# Reading a minibinder's interface with a CI repressor

A tryptophan in a loop, just ahead of a helix rich in hydrophobic side chains, marks this site on the CI repressor from Haliscomenobacter. The binder has 74 residues in three helices. All structures here are computed models of the two proteins together, and every outcome is a prediction drawn from them.

Target, possibly a single domain: MVDKGFAARLKILADALDLKQHNIYKDMKTSSARVSNVFNSVNNPSYEFLQSFLTAYPNVNINWLLTGEGEMLLNDNNVVREPDERKWNSADLRKRVDHIEAFLREKFKGF

Starting binder: SNLQEEIFNMLNDLQIQFQNVMAEEMMKGGKKEQKEASKKMKKARKKFKKIKKKYEKGEELSPKDIREFLRAVQ

This is the structural model for those sequences.
Amino acid sequence: MVDKGFAARLKILADALDLKQHNIYKDMKTSSARVSNVFNSVNNPSYEFLQSFLTAYPNVNINWLLTGEGEMLLNDNNVVREPDERKWNSADLRKRVDHIEAFLREKFKGF
Amino acid sequence: SNLQEEIFNMLNDLQIQFQNVMAEEMMKGGKKEQKEASKKMKKARKKFKKIKKKYEKGEELSPKDIREFLRAVQ
Repeated sequence: MVDKGFAARLKILADALDLKQHNIYKDMKTSSARVSNVFNSVNNPSYEFLQSFLTAYPNVNINWLLTGEGEMLLNDNNVVREPDERKWNSADLRKRVDHIEAFLREKFKGF
Repeated sequence: SNLQEEIFNMLNDLQIQFQNVMAEEMMKGGKKEQKEASKKMKKARKKFKKIKKKYEKGEELSPKDIREFLRAVQ
């Protein structure tokens, strides 16, 4: 059975990273057909597809891609899973923006 | 400087979290909500790219560019 949820999440991820399928199959060093078939839910992703994909895009959270759990993108240089396990919402974003604006008004001349 | 790096790290983290929040909206929303979230993701990415380019060149970050980015993620 083909998991349509994977393809839907893959499309969201590609949009977020501003990636077209040609960017993806070139970055993965694979065929256009292999990428297209996964995007269009013709095939489930193979183990080899996932290995190549995550090698090309190490900031992607594989748990999110496979299950929807957690957040789509990892938030550090070391690809650590633990720091942001709770999903953010719009209120969290607004609080963070307010914090950053306050910091800049205090520390960054001209802001 | 340490200040420029700290600012960039804060904005980079915000960009990632914004993309994560928009992804959730796309997963939960209907067709209209998905299109709106996609537009917001693209706009924020464009504004952040301008900031990132200056940072990578070692140039002082622009307050105007930062204000535009912060507005795009709200």

Each trial changes the working design, the best binder so far, and is compared with it. Changes carry forward only where stated.

## Trial 1

In helix 1, binder Asn20 touches target Glu71 and hydrogen-bonds to the backbone of target Met72 and Leu73. What follows from changing asparagine 20 to lysine?

Predicted affinity decreases sharply. Lysine finds no lasting partner, and several neighboring contacts disappear, probably because it cannot reproduce the amide's hydrogen bonds.

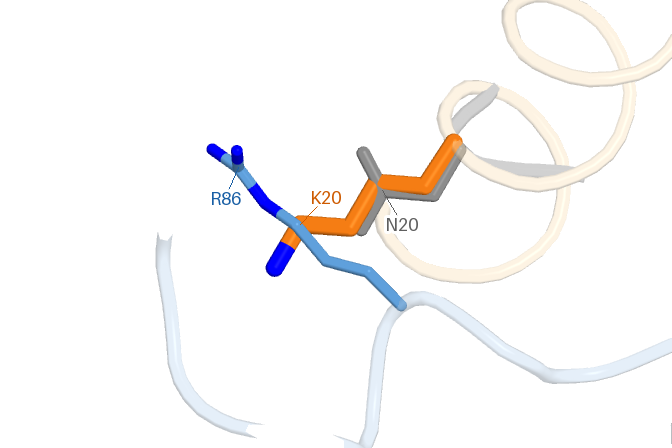
Asparagine 20 (gray, old binder overlaid on the new pose) to lysine (orange), with target Arg86 (blue). These views use one predicted model apiece and draw its polar contacts as dashes; the text goes by what most predictions agree on, which may be fewer bonds.

## Trial 2

Binder Leu70, in helix 3, rests against target Val97, Ile100, Glu101 and Phe111. How does leucine 70 to aspartate fare?

It ranks far lower. No reliable pose emerges, but burying a charge among hydrophobic residues and beside a glutamate is likely costly.

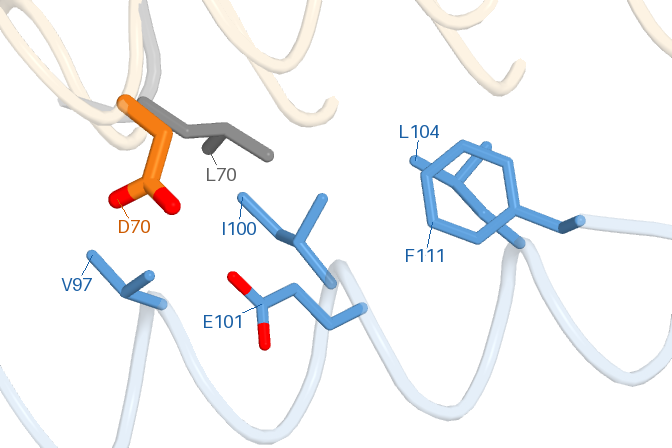
Leucine 70 to aspartate, with target Val97, Ile100, Glu101 and Phe111.

## Trial 3

Binder Ala37, in helix 2, has no consistent target partner. Does alanine 37 to lysine matter?

The change is predicted to improve binding and joins the working design. Lysine also lacks a partner, so contacts do not explain the gain.

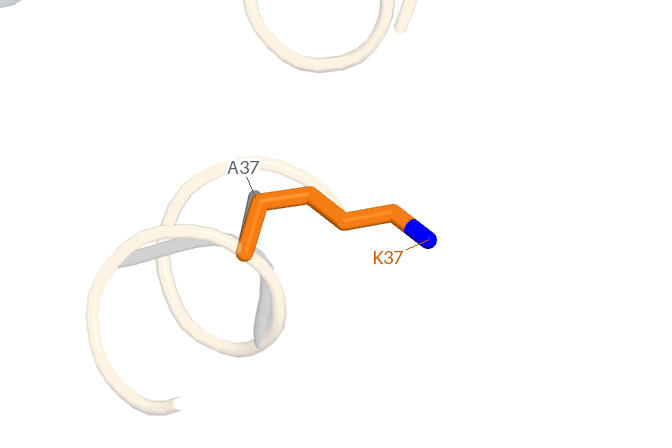
Alanine 37 to lysine, with no target residue close enough to draw.

## Trial 4

Binder Met10 (helix 1) touches target Ile100 and Phe103, while binder Met41 (helix 2) meets target Ala16. What about methionine 10 to valine with methionine 41 to tyrosine?

This is a much poorer predicted binder. Tyrosine adds a backbone hydrogen bond to target Ala16, but binder Val10 and Leu3 both lose target Phe103. That lost packing may matter, though neither change is tested alone.

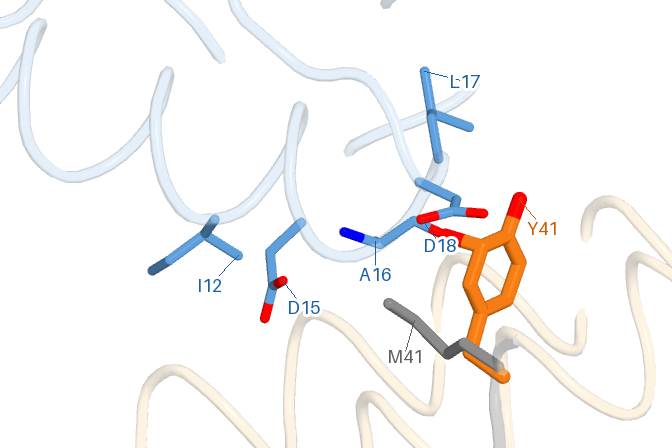
Methionine 41 to tyrosine, with target Ile12, Asp15 and Ala16.

## Trial 5

Binder Glu24, in helix 1, forms a salt bridge with target Lys87. What does glutamate 24 to aspartate do?

Predicted affinity hardly moves. The bridge survives, suggesting that either acid can reach.

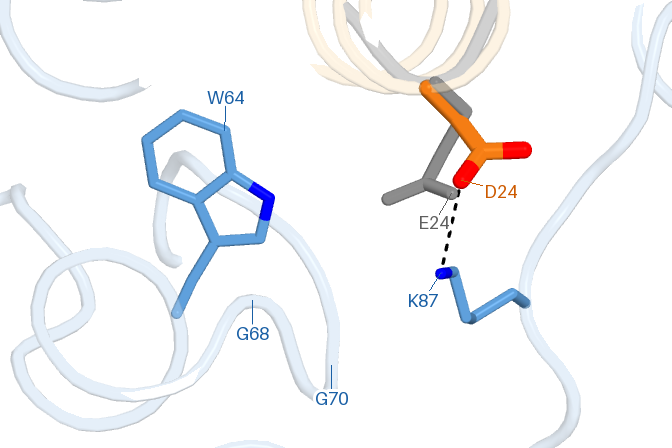
Glutamate 24 to aspartate, with target Trp64 and Lys87.

## Trial 6

Binder Ala44, in helix 2, makes no regular target contact. How does alanine 44 to valine compare?

It ranks about level. Valine also stays off the target, and contacts gained elsewhere bring no evident benefit.

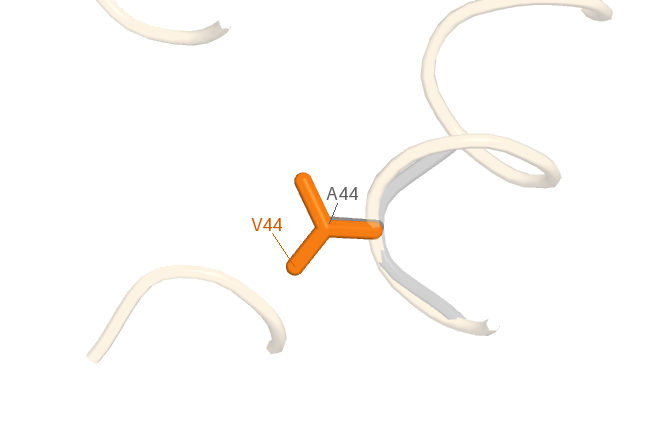
Alanine 44 to valine, with no target residue in drawing range.

## Trial 7

Binder Ile16, in helix 1, lies against target Asn75. What comes of isoleucine 16 to tryptophan?

It is expected to reduce affinity greatly. The ring reaches target Asn59, Leu73 and Leu74, while binder Asn20 gains a hydrogen bond to target Glu71 but loses its packing against Leu73. The bulk may disturb the fit along this target loop.

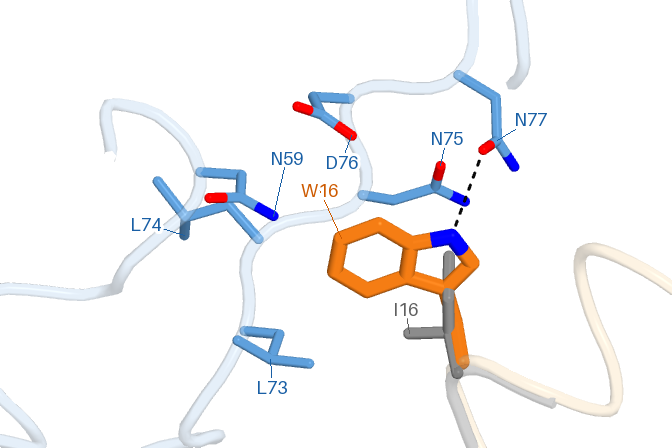
Isoleucine 16 to tryptophan, with target Asn59, Leu73, Leu74 and Asn75.

## Trial 8

Binder Gln17, in helix 1, leans on the target's loop tryptophan, Trp88. What happens with glutamine 17 to methionine?

Predicted binding is essentially unchanged. Methionine keeps that contact and adds target Asp92, Leu93 and Arg96, but binder Val21 loses target Leu93, perhaps offsetting the gain.

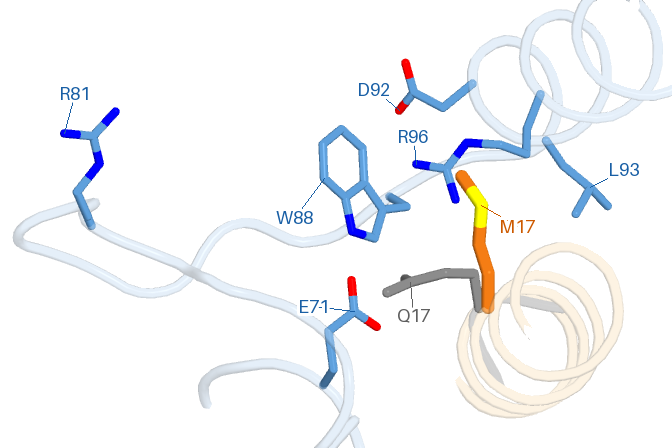
Glutamine 17 to methionine, with target Trp88, Asp92, Leu93 and Arg96.

## Trial 9

And glutamine 17 to serine, at the same contact with target Trp88?

The design ranks lower. Serine hydrogen-bonds to target Arg96 but leaves the tryptophan, suggesting that covering the ring is worth more than the new bond.

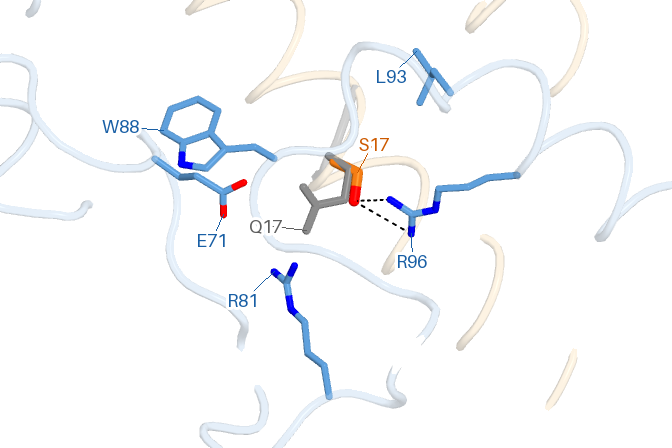
Glutamine 17 to serine, with target Trp88 and Arg96.

## Trial 10

Binder Gln17 touches target Trp88, and binder Met27, farther along helix 1, meets target Arg9 and Ile12. How do glutamine 17 to aspartate and methionine 27 to arginine fare together?

They are predicted to impair binding severely. Aspartate gains a hydrogen bond to target Trp88 and a salt bridge with target Arg96, while the new arginine only grazes the surface. Losing methionine's packing or stripping water from either charge could be responsible.

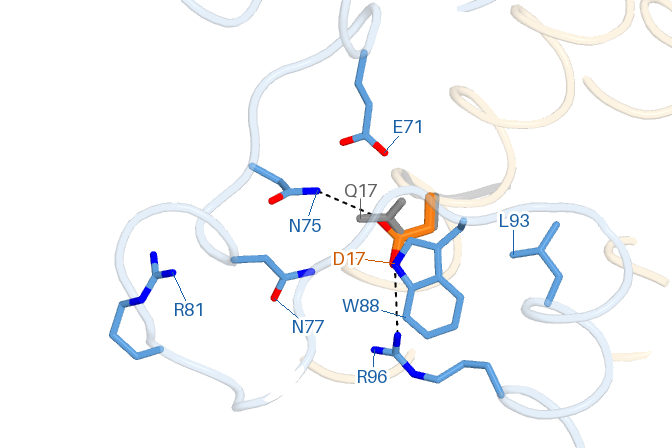
Glutamine 17 to aspartate, with target Trp88 and Arg96.

## Trial 11

Glu60, in a binder loop, just brushes target Phe108. What is the effect of glutamate 60 to tryptophan?

The ranking stays much the same. Tryptophan settles against that phenylalanine, but this possibly peripheral contact seems to add little.

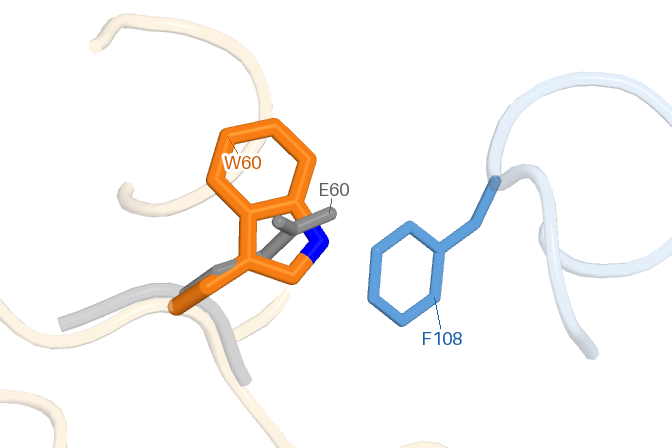
Glutamate 60 to tryptophan, with target Phe108.

## Trial 12

Binder Gln15, in helix 1, lacks a stable target contact, and the binder's terminal Gln74 touches target Val97. What about glutamine 15 to phenylalanine with glutamine 74 to leucine?

The result is a better predicted binder, and both changes are kept. Phenylalanine finds no regular partner, while leucine lies against target Arg94 and Val97. Added nonpolar packing is a plausible reason, but the credit cannot be divided.

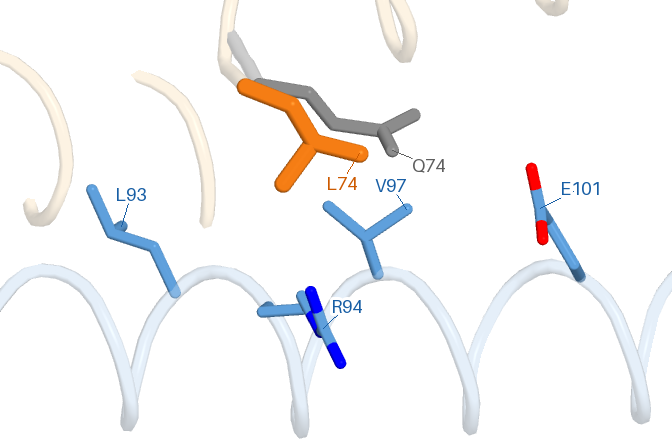
Glutamine 74 to leucine, with target Arg94 and Val97.

## Trial 13

In helix 1, binder Val21 contacts target Trp88, Asn89 and Leu93, and binder Ala23 contacts target Met72. What follows from valine 21 to alanine with alanine 23 to arginine?

Predicted affinity decreases steeply, and the binder shifts position. Alanine retains only target Trp88, while arginine hydrogen-bonds to the backbone of target Leu17. A gap at one position, crowding at the other, or both may displace the helix.

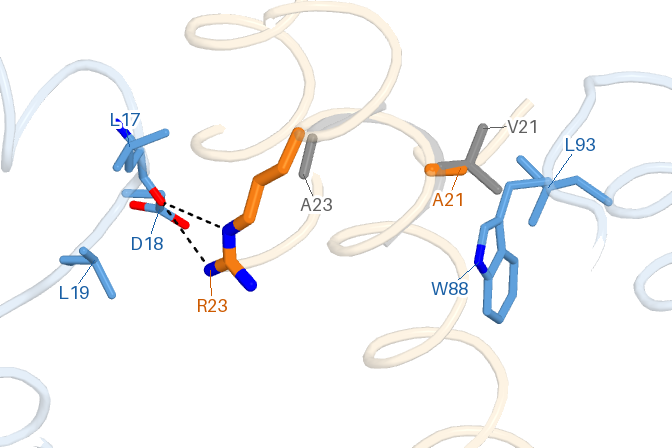
Valine 21 to alanine and alanine 23 to arginine, the old binder overlaid on the new pose, with target Leu17, Trp88 and Leu93.

## Trial 14

Binder Asn20 hydrogen-bonds to the backbone of target Met72 and Leu73. How does asparagine 20 to glutamine, one carbon longer, compare?

It ranks far lower. The bond to target Met72 remains, but contact with target Leu73 is gone. Taken with the lysine result, this suggests that the loop needs an amide at just the right distance.

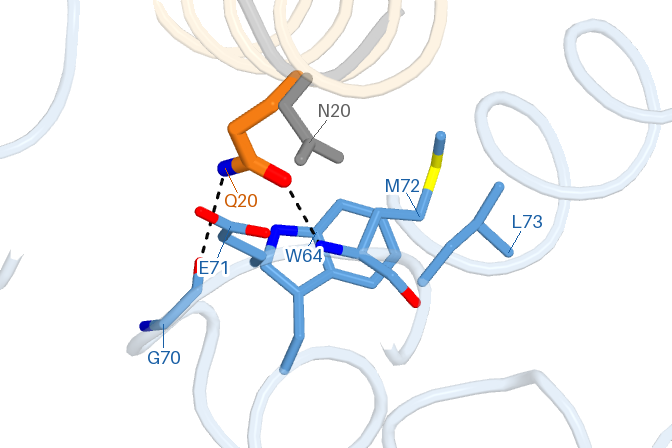
Asparagine 20 to glutamine, with target Glu71, Met72 and Leu73.

## Trial 15

Binder Lys42, in helix 2, skims target Asp15. Does lysine 42 to arginine make a difference?

Expected affinity stays about level. Arginine keeps the charge and the same marginal contact, which probably explains why.

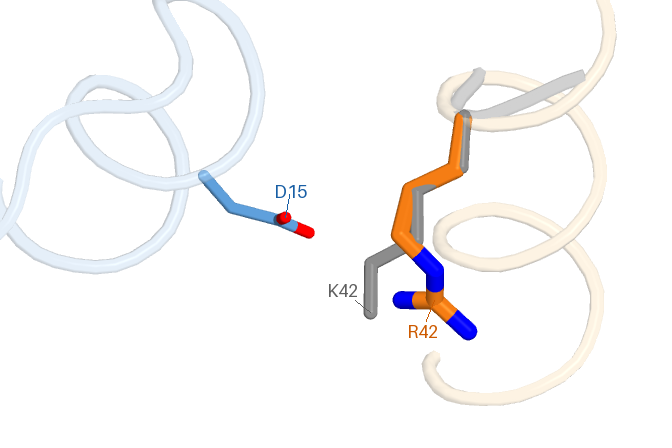
Lysine 42 to arginine, with target Asp15.

## Trial 16

Binder Arg67, in helix 3, hydrogen-bonds to the backbone of target Gly110 and rests on target Phe111. What does arginine 67 to tryptophan do?

The two designs rank alike. Tryptophan keeps the packing and loses the bond, while a new salt bridge between binder Arg71 and target Glu101 may compensate.

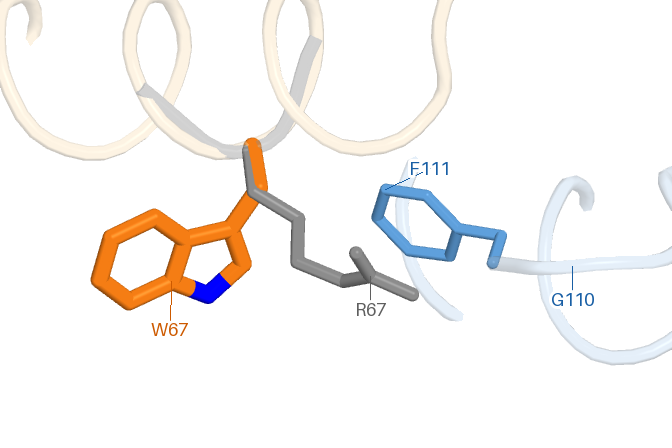
Arginine 67 to tryptophan, with target Gly110 and Phe111.

## Trial 17

Binder Ile16 now grazes target Leu73, Leu74 and Asp76, while binder Met27 lies against target Arg9 and Trp64. What comes of isoleucine 16 to tyrosine with methionine 27 to proline?

The pair is expected to reduce affinity greatly. Tyrosine contacts target Asn59, Leu74 and Asn75, proline scarcely reaches target Ile12, and the bridge to target Lys87 breaks. Aromatic bulk and proline's tendency to disrupt helices are both possible causes.

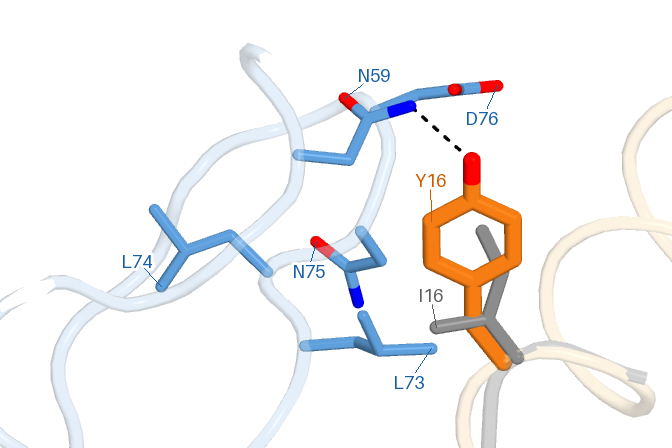
Isoleucine 16 to tyrosine, with target Asn59, Leu74 and Asn75.

## Trial 18

Binder Glu24 both rests against target Lys87 and pairs with its charge. How does glutamate 24 to aspartate fare in the present working design?

Predicted binding is again little altered. The packing goes but the salt bridge stays, so charge appears to matter more than length.

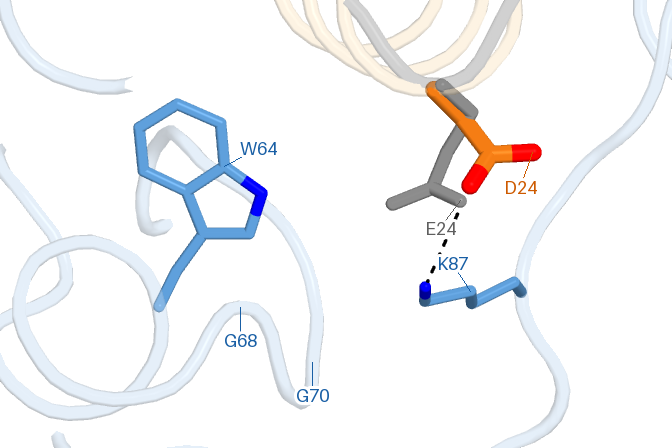
Glutamate 24 to aspartate, with target Trp64 and Lys87.

## Trial 19

Binder Gln19, in helix 1, hydrogen-bonds to the backbone of target Ala16 and touches target Leu73. What happens with glutamine 19 to leucine?

Predicted affinity increases, and the change is kept. Leucine gives up the bond and nestles against both residues, while binder Met41 gains contact with target Asp15. A nonpolar side chain probably suits these two nonpolar neighbors better.

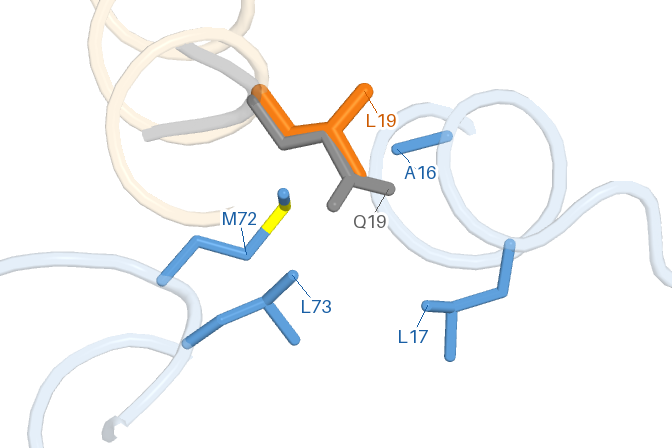
Glutamine 19 to leucine, with target Ala16 and Leu73.

## What this target wants

The best design ranks far higher than the start, and its predicted interface is modeled with confidence. It carries glutamine 15 to phenylalanine, glutamine 19 to leucine, alanine 37 to lysine and glutamine 74 to leucine.

Final binder: SNLQEEIFNMLNDLFIQFLNVMAEEMMKGGKKEQKEKSKKMKKARKKFKKIKKKYEKGEELSPKDIREFLRAVL

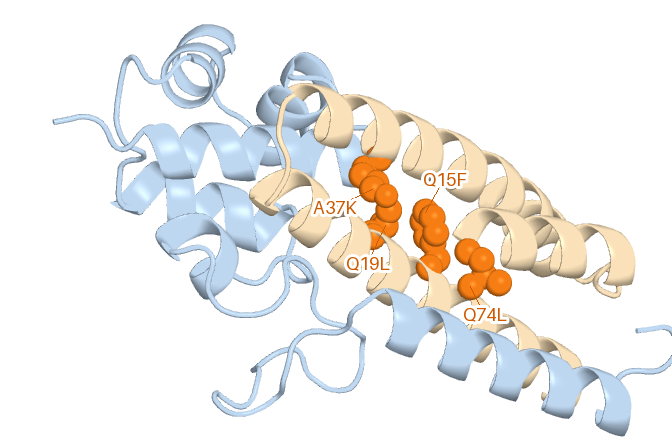
The final complex, with the target pale blue, the binder pale orange and side chains that differ from the start as orange spheres.

Against the target loop around Leu73, the predictions favor asparagine at binder position 20, bonded to the backbone, with leucine beside it at 19. They also favor a side chain at binder position 17 long enough to cover target Trp88, and accept either acid at 24 opposite target Lys87.

Along the target's hydrophobic helix, they favor nonpolar packing from binder Leu70. The case for binder Met10 and Leu74 there, and for binder Phe15, Val21, Ala23, Met27 and Met41 elsewhere, rests on paired changes. Binder Lys37 is favored for reasons the contacts leave open.

The predictions argue against aspartate at binder position 70, longer replacements at 20, serine at 17 and large aromatic rings at 16. Above all, they favor preserving a close fit over simply adding contacts.